Biochemist: A phenylalanine on a helix stands out at this site, offering a binder an aromatic face to cover. The target is a 4-oxalocrotonate tautomerase domain-containing protein from an unclassified Streptomyces, and the binder is a nanobody.

The target sequence is: MPHFTMRVDEAVLDGTTEPFLQTALTDAVGSVFGPELRALAAVDLIGLPAHRRSVGGKAAEGPYPVVVLSLREGAYHLPHLPDAPARLVAAIGEAVGKVLGARAREQLVITLEGVPEGRSGIAGKLV

The starting nanobody is: QVQLVESGGGLVQPGGSLRLSCVASGFTGGFGLSNWFRQAPGKEREFVAGVSGDGGLTYYADSVKGRFTVSRDDAKNTVYLQMNSLKPEDTGVYYCKRFSSSTFRNLWGQGTQVTVSS

Predicted starting complex, target first:
Amino acid sequence: MPHFTMRVDEAVLDGTTEPFLQTALTDAVGSVFGPELRALAAVDLIGLPAHRRSVGGKAAEGPYPVVVLSLREGAYHLPHLPDAPARLVAAIGEAVGKVLGARAREQLVITLEGVPEGRSGIAGKLV
Amino acid sequence: QVQLVESGGGLVQPGGSLRLSCVASGFTGGFGLSNWFRQAPGKEREFVAGVSGDGGLTYYADSVKGRFTVSRDDAKNTVYLQMNSLKPEDTGVYYCKRFSSSTFRNLWGQGTQVTVSS
Repeated sequence: MPHFTMRVDEAVLDGTTEPFLQTALTDAVGSVFGPELRALAAVDLIGLPAHRRSVGGKAAEGPYPVVVLSLREGAYHLPHLPDAPARLVAAIGEAVGKVLGARAREQLVITLEGVPEGRSGIAGKLV
Repeated sequence: QVQLVESGGGLVQPGGSLRLSCVASGFTGGFGLSNWFRQAPGKEREFVAGVSGDGGLTYYADSVKGRFTVSRDDAKNTVYLQMNSLKPEDTGVYYCKRFSSSTFRNLWGQGTQVTVSS
């Protein structure tokens, strides 16, 4: 289950921007893994007011987006996709840049998390 | 202080064409996604068309695909909407929305009226 959590300045999330961020991030998964995994991608957008965001002990300047993608670890190690992590980082960067512009892309922090086998559950069952 | 001003609206017959402009004035610092929305009387505002921050992708509501073309000219701080084969259901106030990279805010224009009637 690909799952995005994106943290960004709350002013970005005004009800009209969200569908484009959600679609762009979902398409980033599709561009690397294809349509079946794209269909399973979930996106949560979290807005933070500027005074609750800091870098180096100072209030963050700019939109300063943070994107975490959670996949099963095995998705990063598929033999036919040996460069999947690099492609995901590039695709997520492009997605953010298309919606929020170059400054947001330049400030973007991306974390790729891997869930070990036996550590995911759906509907109360390990998968 | 950044302002978005739409222009190019008016009264046109069915089948006609209009070109809307959305000009940004003041210090802009660049824009991300730029969209056109419209609102007909008694209806909710709806997405019409959009162009990505790098200009590489365009987006269209199904009701306008093949008839409308969105574009941007960053040197002029302007977004355009070319509207062809206009129909009465295209009638409404058209709003420009642009995401400002410098202020981290979505900016909206005041709108321009488009009326398609015989």

How do they meet?

Structural biologist: The structures and binding effects here are all inferred by computation, not observed. Numbering runs sequentially along each chain, without an antibody scheme. That phenylalanine, target F20, is covered by binder L33, N35, F47 and Y59. CDR2 lies against target K98, while CDR3 spans target V12, T16 and L100. Each mutant is built on the best design so far, the parent, and compared with it.

Biochemist: What do S101->M and F104->T do in CDR3?

Structural biologist: They are expected to reduce affinity greatly. In the parent, S101 hydrogen-bonds to the backbone of target L100, and F104 rests against target G62, P63 and R103. The mutant cannot be placed reliably. Losing either the hydroxyl or the ring could be responsible.

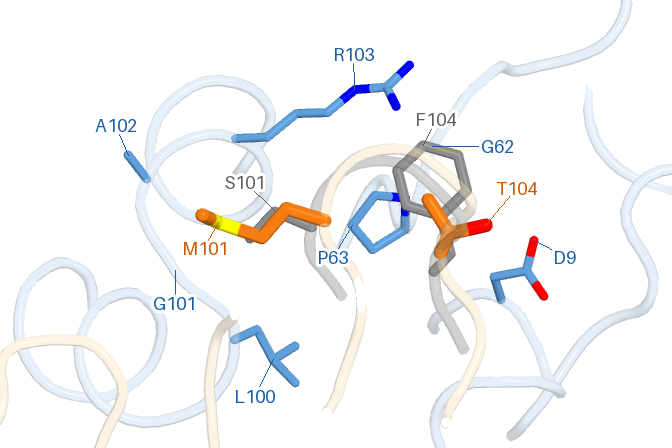
S101->M and F104->T near target P63, L100 and R103, with old side chains gray, new ones orange and target residues blue. These views use one predicted model apiece and draw its polar contacts as dashes; the description keeps to bonds found in a majority of the models.

Biochemist: What about K97->N, at the base of CDR3?

Structural biologist: It comes out far behind in the prediction. The lysine lies against target T16 and hydrogen-bonds to both T16 and T17, whereas asparagine only grazes T16, probably for lack of reach. The salt bridge from binder D54 to target K98 also disappears.

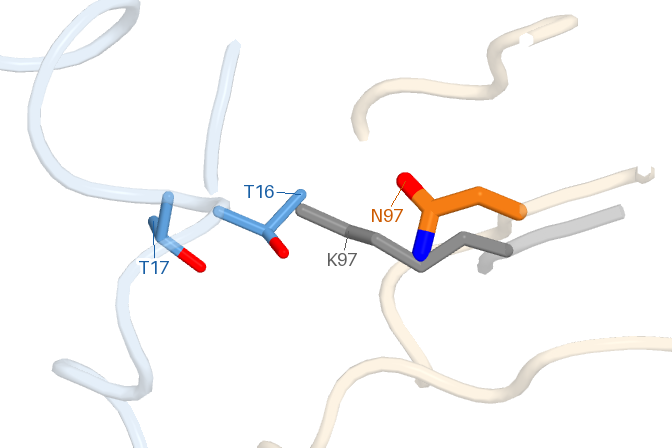
K97->N beside target T16 and T17.

Biochemist: And L33->F in CDR1 with Y59->F in CDR2?

Structural biologist: The calculation disfavors the pair. F33 keeps the leucine's contacts with target F20 and V99, and F59 touches target T23 as well as F20. The cost may lie elsewhere: binder D54 loses its salt bridge, and binder N106 loses its packing against target D14 and its hydrogen bond to T17.

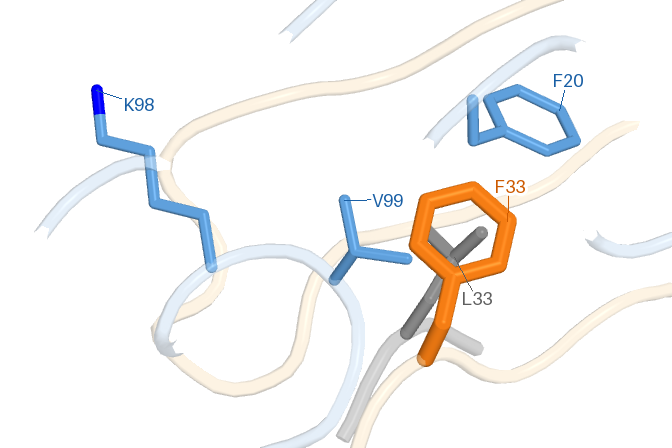
L33->F with target F20, K98 and V99.

Biochemist: How does S101->V fare alone?

Structural biologist: It is strongly disfavored by the calculation. Valine leans on target R103 but has no hydroxyl to bond with the backbone of target L100, and binder K97 loses its bond to target T17. This suggests that a small polar group suits the target loop better than a branched hydrocarbon.

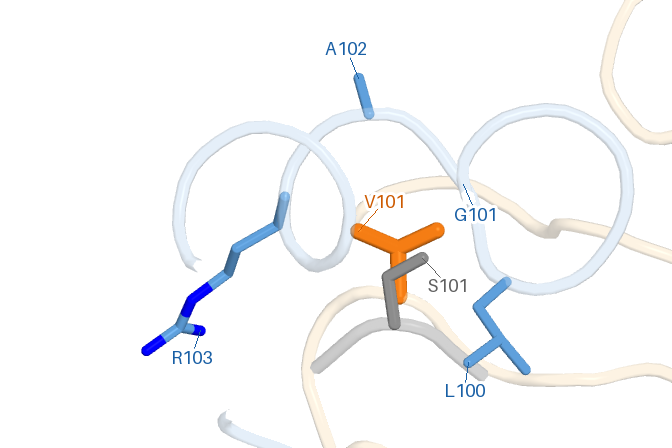
S101->V by the target stretch from L100 to R103.

Biochemist: Suppose L33->Q is combined with F104->R.

Structural biologist: Predicted affinity is sharply reduced, and no dependable binding arrangement emerges. Both mutations put polar groups where hydrophobic side chains sit, L33 against target F20 and V99, and F104 against target P63. Their separate costs are unknown.

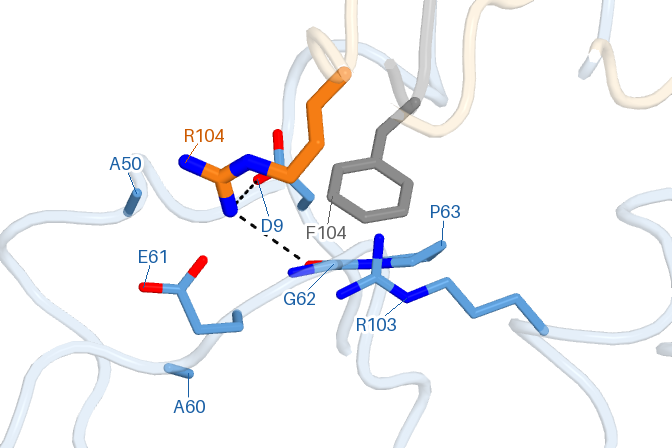
F104->R near target D9, P63 and R103.

Biochemist: What happens with D54->R in CDR2 and F99->I in CDR3?

Structural biologist: This mutant is expected to enhance affinity, and it becomes the parent. D54 pairs with target K98 but sits near the negative E94. Arginine instead forms a salt bridge with E94, though it approaches the target's positive R105. I99 keeps the phenylalanine's contact with target L100 and gives up V12.

Elsewhere, binder L33 gains target T17, binder N35 bonds to target T16, and binder F47 moves from target F20 to T16, while binder K97 loses some contact with both threonines. The new charge pairing is a plausible benefit, but neither mutation can be credited alone.

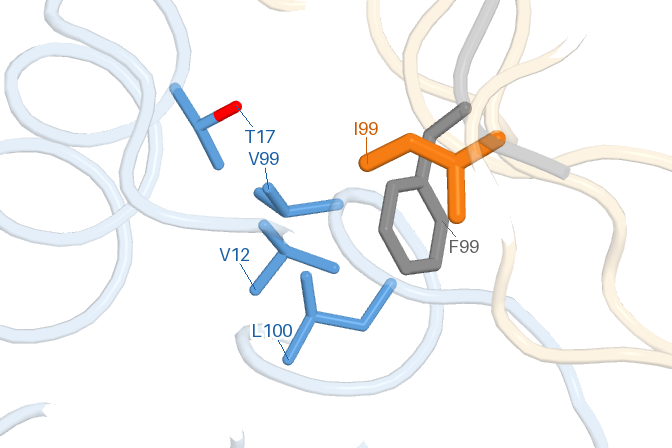
F99->I among target V12, T17, V99 and L100.

Biochemist: On that parent, what does L33->H do?

Structural biologist: It falls far behind in the prediction. Leucine nestles against target T17, F20 and V99, with a main-chain hydrogen bond to V99. With histidine, the nanobody's position is uncertain. A polar ring probably fits this largely hydrophobic patch poorly.

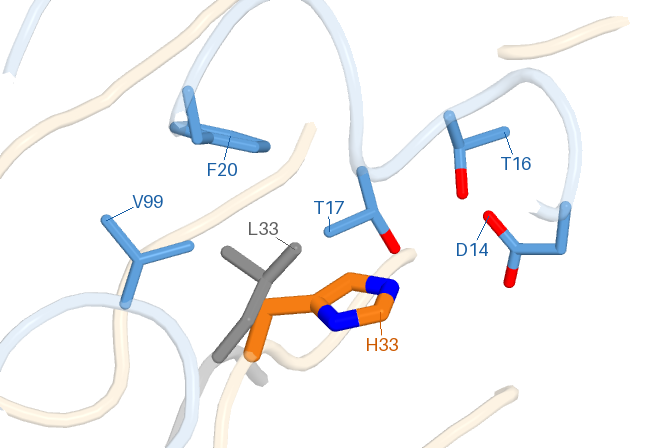
L33->H facing target T17, F20 and V99.

Biochemist: And S52->D with Y59->F, both in CDR2?

Structural biologist: Together they are expected to reduce affinity. D52 keeps the serine's contact with target K98 and adds a salt bridge, but binder L57 loses its hold on that lysine. F59 still covers target P19 and F20, without the tyrosine's hydrogen bonds to target T23 and the P19 backbone. Apparently the added bridge does not repay those losses.

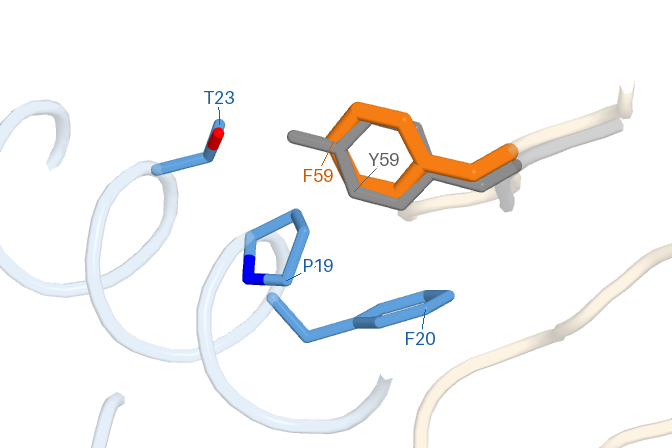
Y59->F alongside target P19, F20 and T23.

Biochemist: What about S52->R and G53->D?

Structural biologist: The calculation heavily disfavors them and settles on no trustworthy complex. In the parent, S52 touches target K98 and G53 bonds to it backbone to backbone. Arginine might repel the lysine, or replacing glycine might distort the turn.

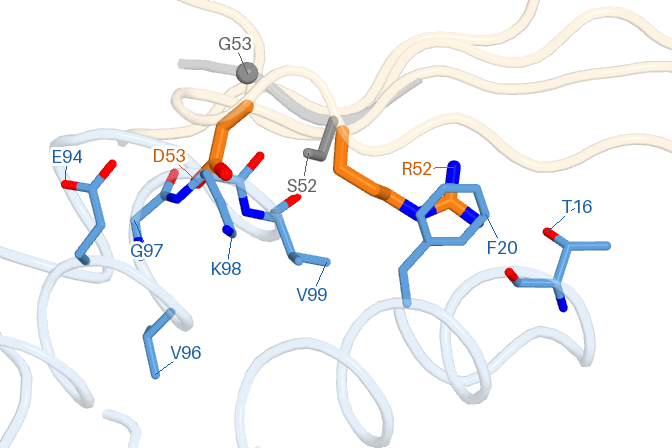
S52->R and G53->D laid onto the parent's pose, near target E94, K98 and V99.

Biochemist: How about G50->M in CDR2 with S101->D?

Structural biologist: That mutant comes out far behind in the prediction. Methionine presses on target F20, which glycine hardly reaches. In this parent, S101 touches target G101 and bonds to the A102 backbone; aspartate rests on target R103 instead. Contacts around target T16 and T17 also rearrange. The lost serine bond may matter, though the methionine could contribute.

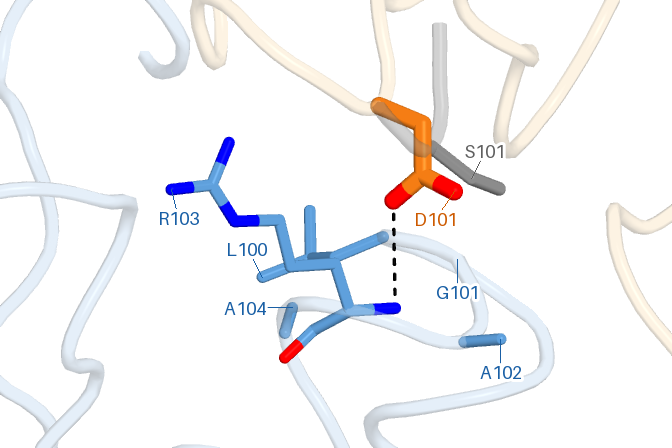
S101->D next to target G101, A102 and R103.

Biochemist: What does G32->I do in CDR1?

Structural biologist: A large reduction in affinity is expected. The glycine only skims target K98 through G101, and the mutant has no reliable placement. There may be no room for a side chain, or the loop may need glycine's flexibility.

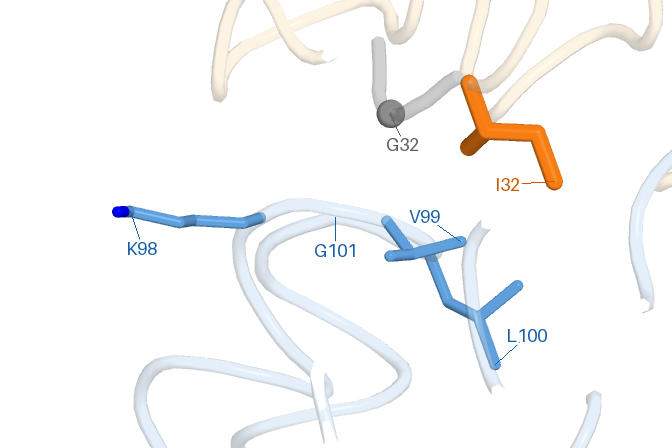
G32->I beside target K98, V99, L100 and G101.

Biochemist: And G32->S together with L33->H?

Structural biologist: They are strongly disfavored by the calculation, with no clear binding geometry. L33->H alone does similar damage, presumably by disturbing packing on target F20 and V99, so this says little about the serine.

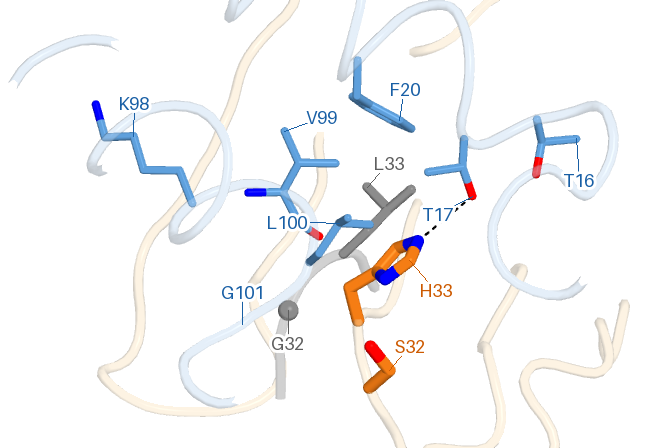
G32->S and L33->H near target F20, V99 and G101.

Biochemist: What of S101->W with F104->V?

Structural biologist: The pair lands far behind in the prediction, and its contacts are too uncertain to read. In this parent, F104 sits among target V12, P63, L100 and A104. Valine probably underfills that space, while tryptophan may crowd the target loop where serine bonds.

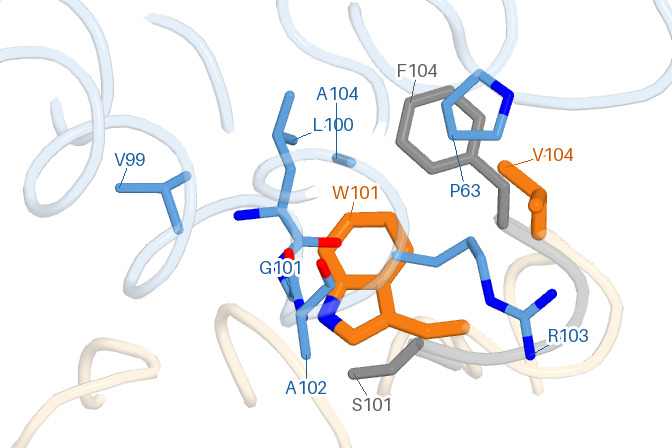
S101->W and F104->V laid onto the parent's pose, near target P63, L100 and A102.

Biochemist: And L33->H paired with F104->R?

Structural biologist: Expected affinity drops steeply, and no convincing complex forms. Histidine is already costly alone. Arginine seems ill suited to the nonpolar surface of target V12, P63 and L100, but its effect is not isolated.

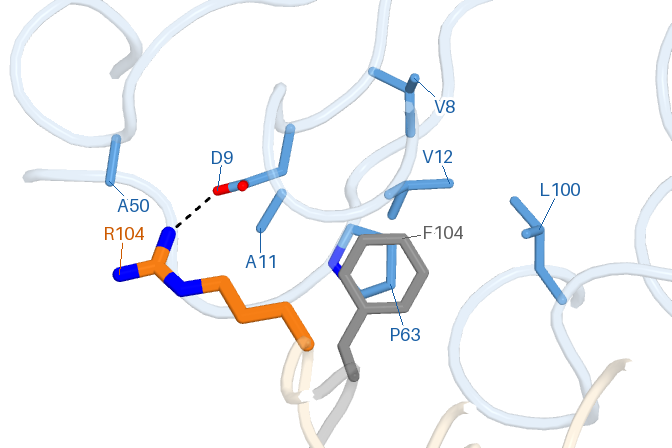
F104->R among target V8, V12, P63 and L100.

Biochemist: What happens with L57->H in CDR2?

Structural biologist: It comes out behind in the prediction. Leucine spans target F20, T23, A24 and K98, whereas histidine keeps only K98. The nanobody shifts, with binder F47 returning to target F20 and binder L33 leaving target T17. Leucine seems better able to bridge these helical surfaces.

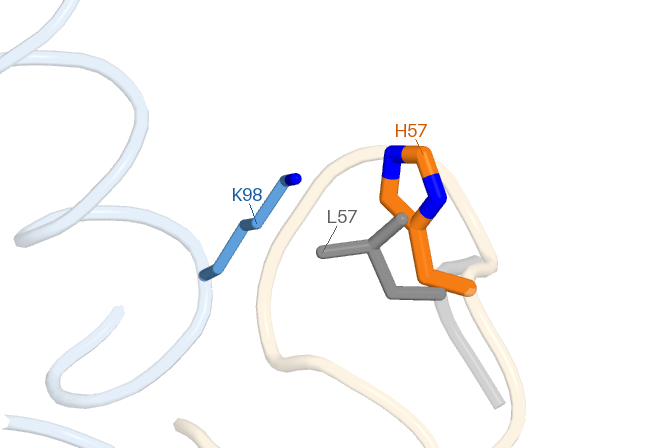
L57->H beside target K98, with the parent laid onto the mutant's pose.

Biochemist: How does N35->S in CDR1 fare?

Structural biologist: It is favored by the calculation and joins R54 and I99 in the new parent. Asparagine hydrogen-bonds to target T16, while serine makes no lasting target contact. Over in CDR3, the backbone of binder S102 gains a hydrogen bond to target R103. The smaller residue may let the nanobody settle differently, but the local contacts do not explain the gain.

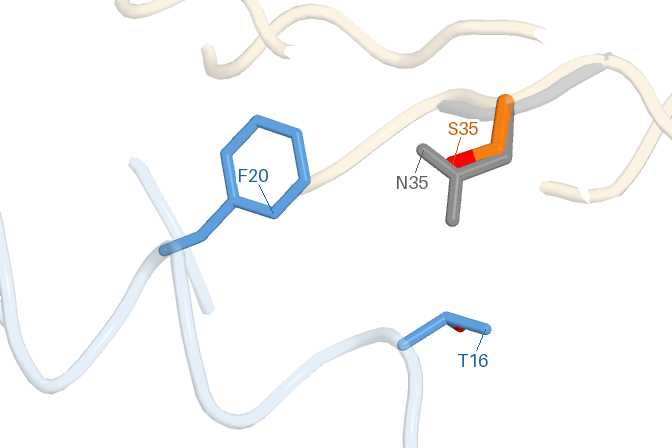
N35->S near target T16 and F20.

Biochemist: What does S101->R do on this parent?

Structural biologist: It is expected to reduce affinity greatly. Serine fits against target G101 and bonds to the A102 backbone, while the arginine mutant cannot be positioned with confidence. Its length, or its charge near target R103, may be the obstacle.

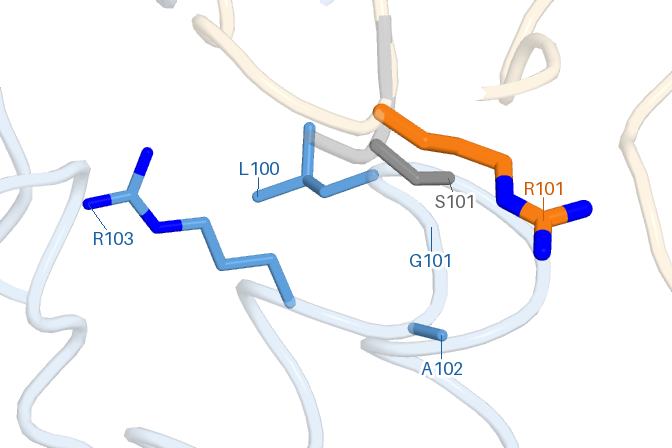
S101->R by target G101, A102 and R103.

Biochemist: And S52->D with S101->F?

Structural biologist: The calculation strongly disfavors it. D52 again forms a salt bridge with target K98, which binder R54 now touches too. F101, however, only brushes target A102 and R103, and the serine's hydrogen bond is gone. The single mutations at binder position 101 make that the likelier cause.

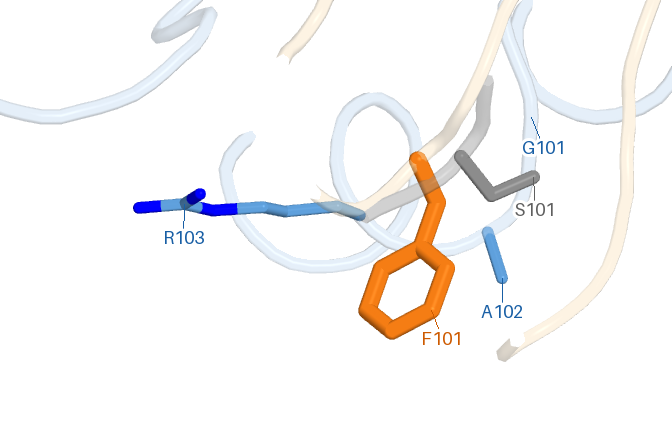
S101->F with target G101, A102 and R103.

Biochemist: Which design is best overall?

Structural biologist: The one carrying N35->S, D54->R and F99->I. It comes out far ahead of the start in the prediction, with a confidently modelled interface.

Its sequence is: QVQLVESGGGLVQPGGSLRLSCVASGFTGGFGLSSWFRQAPGKEREFVAGVSGRGGLTYYADSVKGRFTVSRDDAKNTVYLQMNSLKPEDTGVYYCKRISSSTFRNLWGQGTQVTVSS

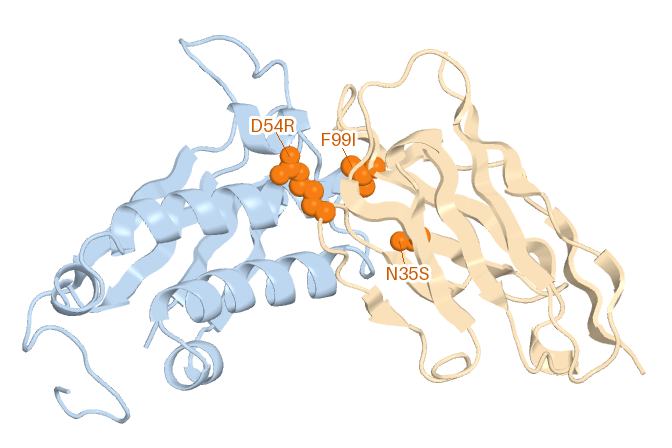
The whole final complex, with the target pale blue, the binder pale orange, and the side chains from N35->S, D54->R and F99->I as orange spheres.

Biochemist: So what does this target want from a binder?

Structural biologist: The predictions favor hydrophobic cover for target F20, supplied by binder L33, F47, L57 and Y59. A second nonpolar patch takes binder I99 against target L100, and the ring of binder F104 among target V8, V12, P63 and L100.

Around these patches, they favor polar groups of suitable length: binder K97 reaching target D14 and T16, and a small serine at binder 101 bonding to the target backbone. Glycine stays at binder 32 and 53, close to the target around K98. Arginine at binder 54, facing target E94, is favored in combination with I99, and serine is preferred to asparagine at binder 35.

The predictions argue against polar replacements for binder L33 or L57, bulk at 32, shortening K97 and enlarging S101. Every pair that replaces binder F104, Y59 or S52 also falls behind, even when it adds a salt bridge to target K98.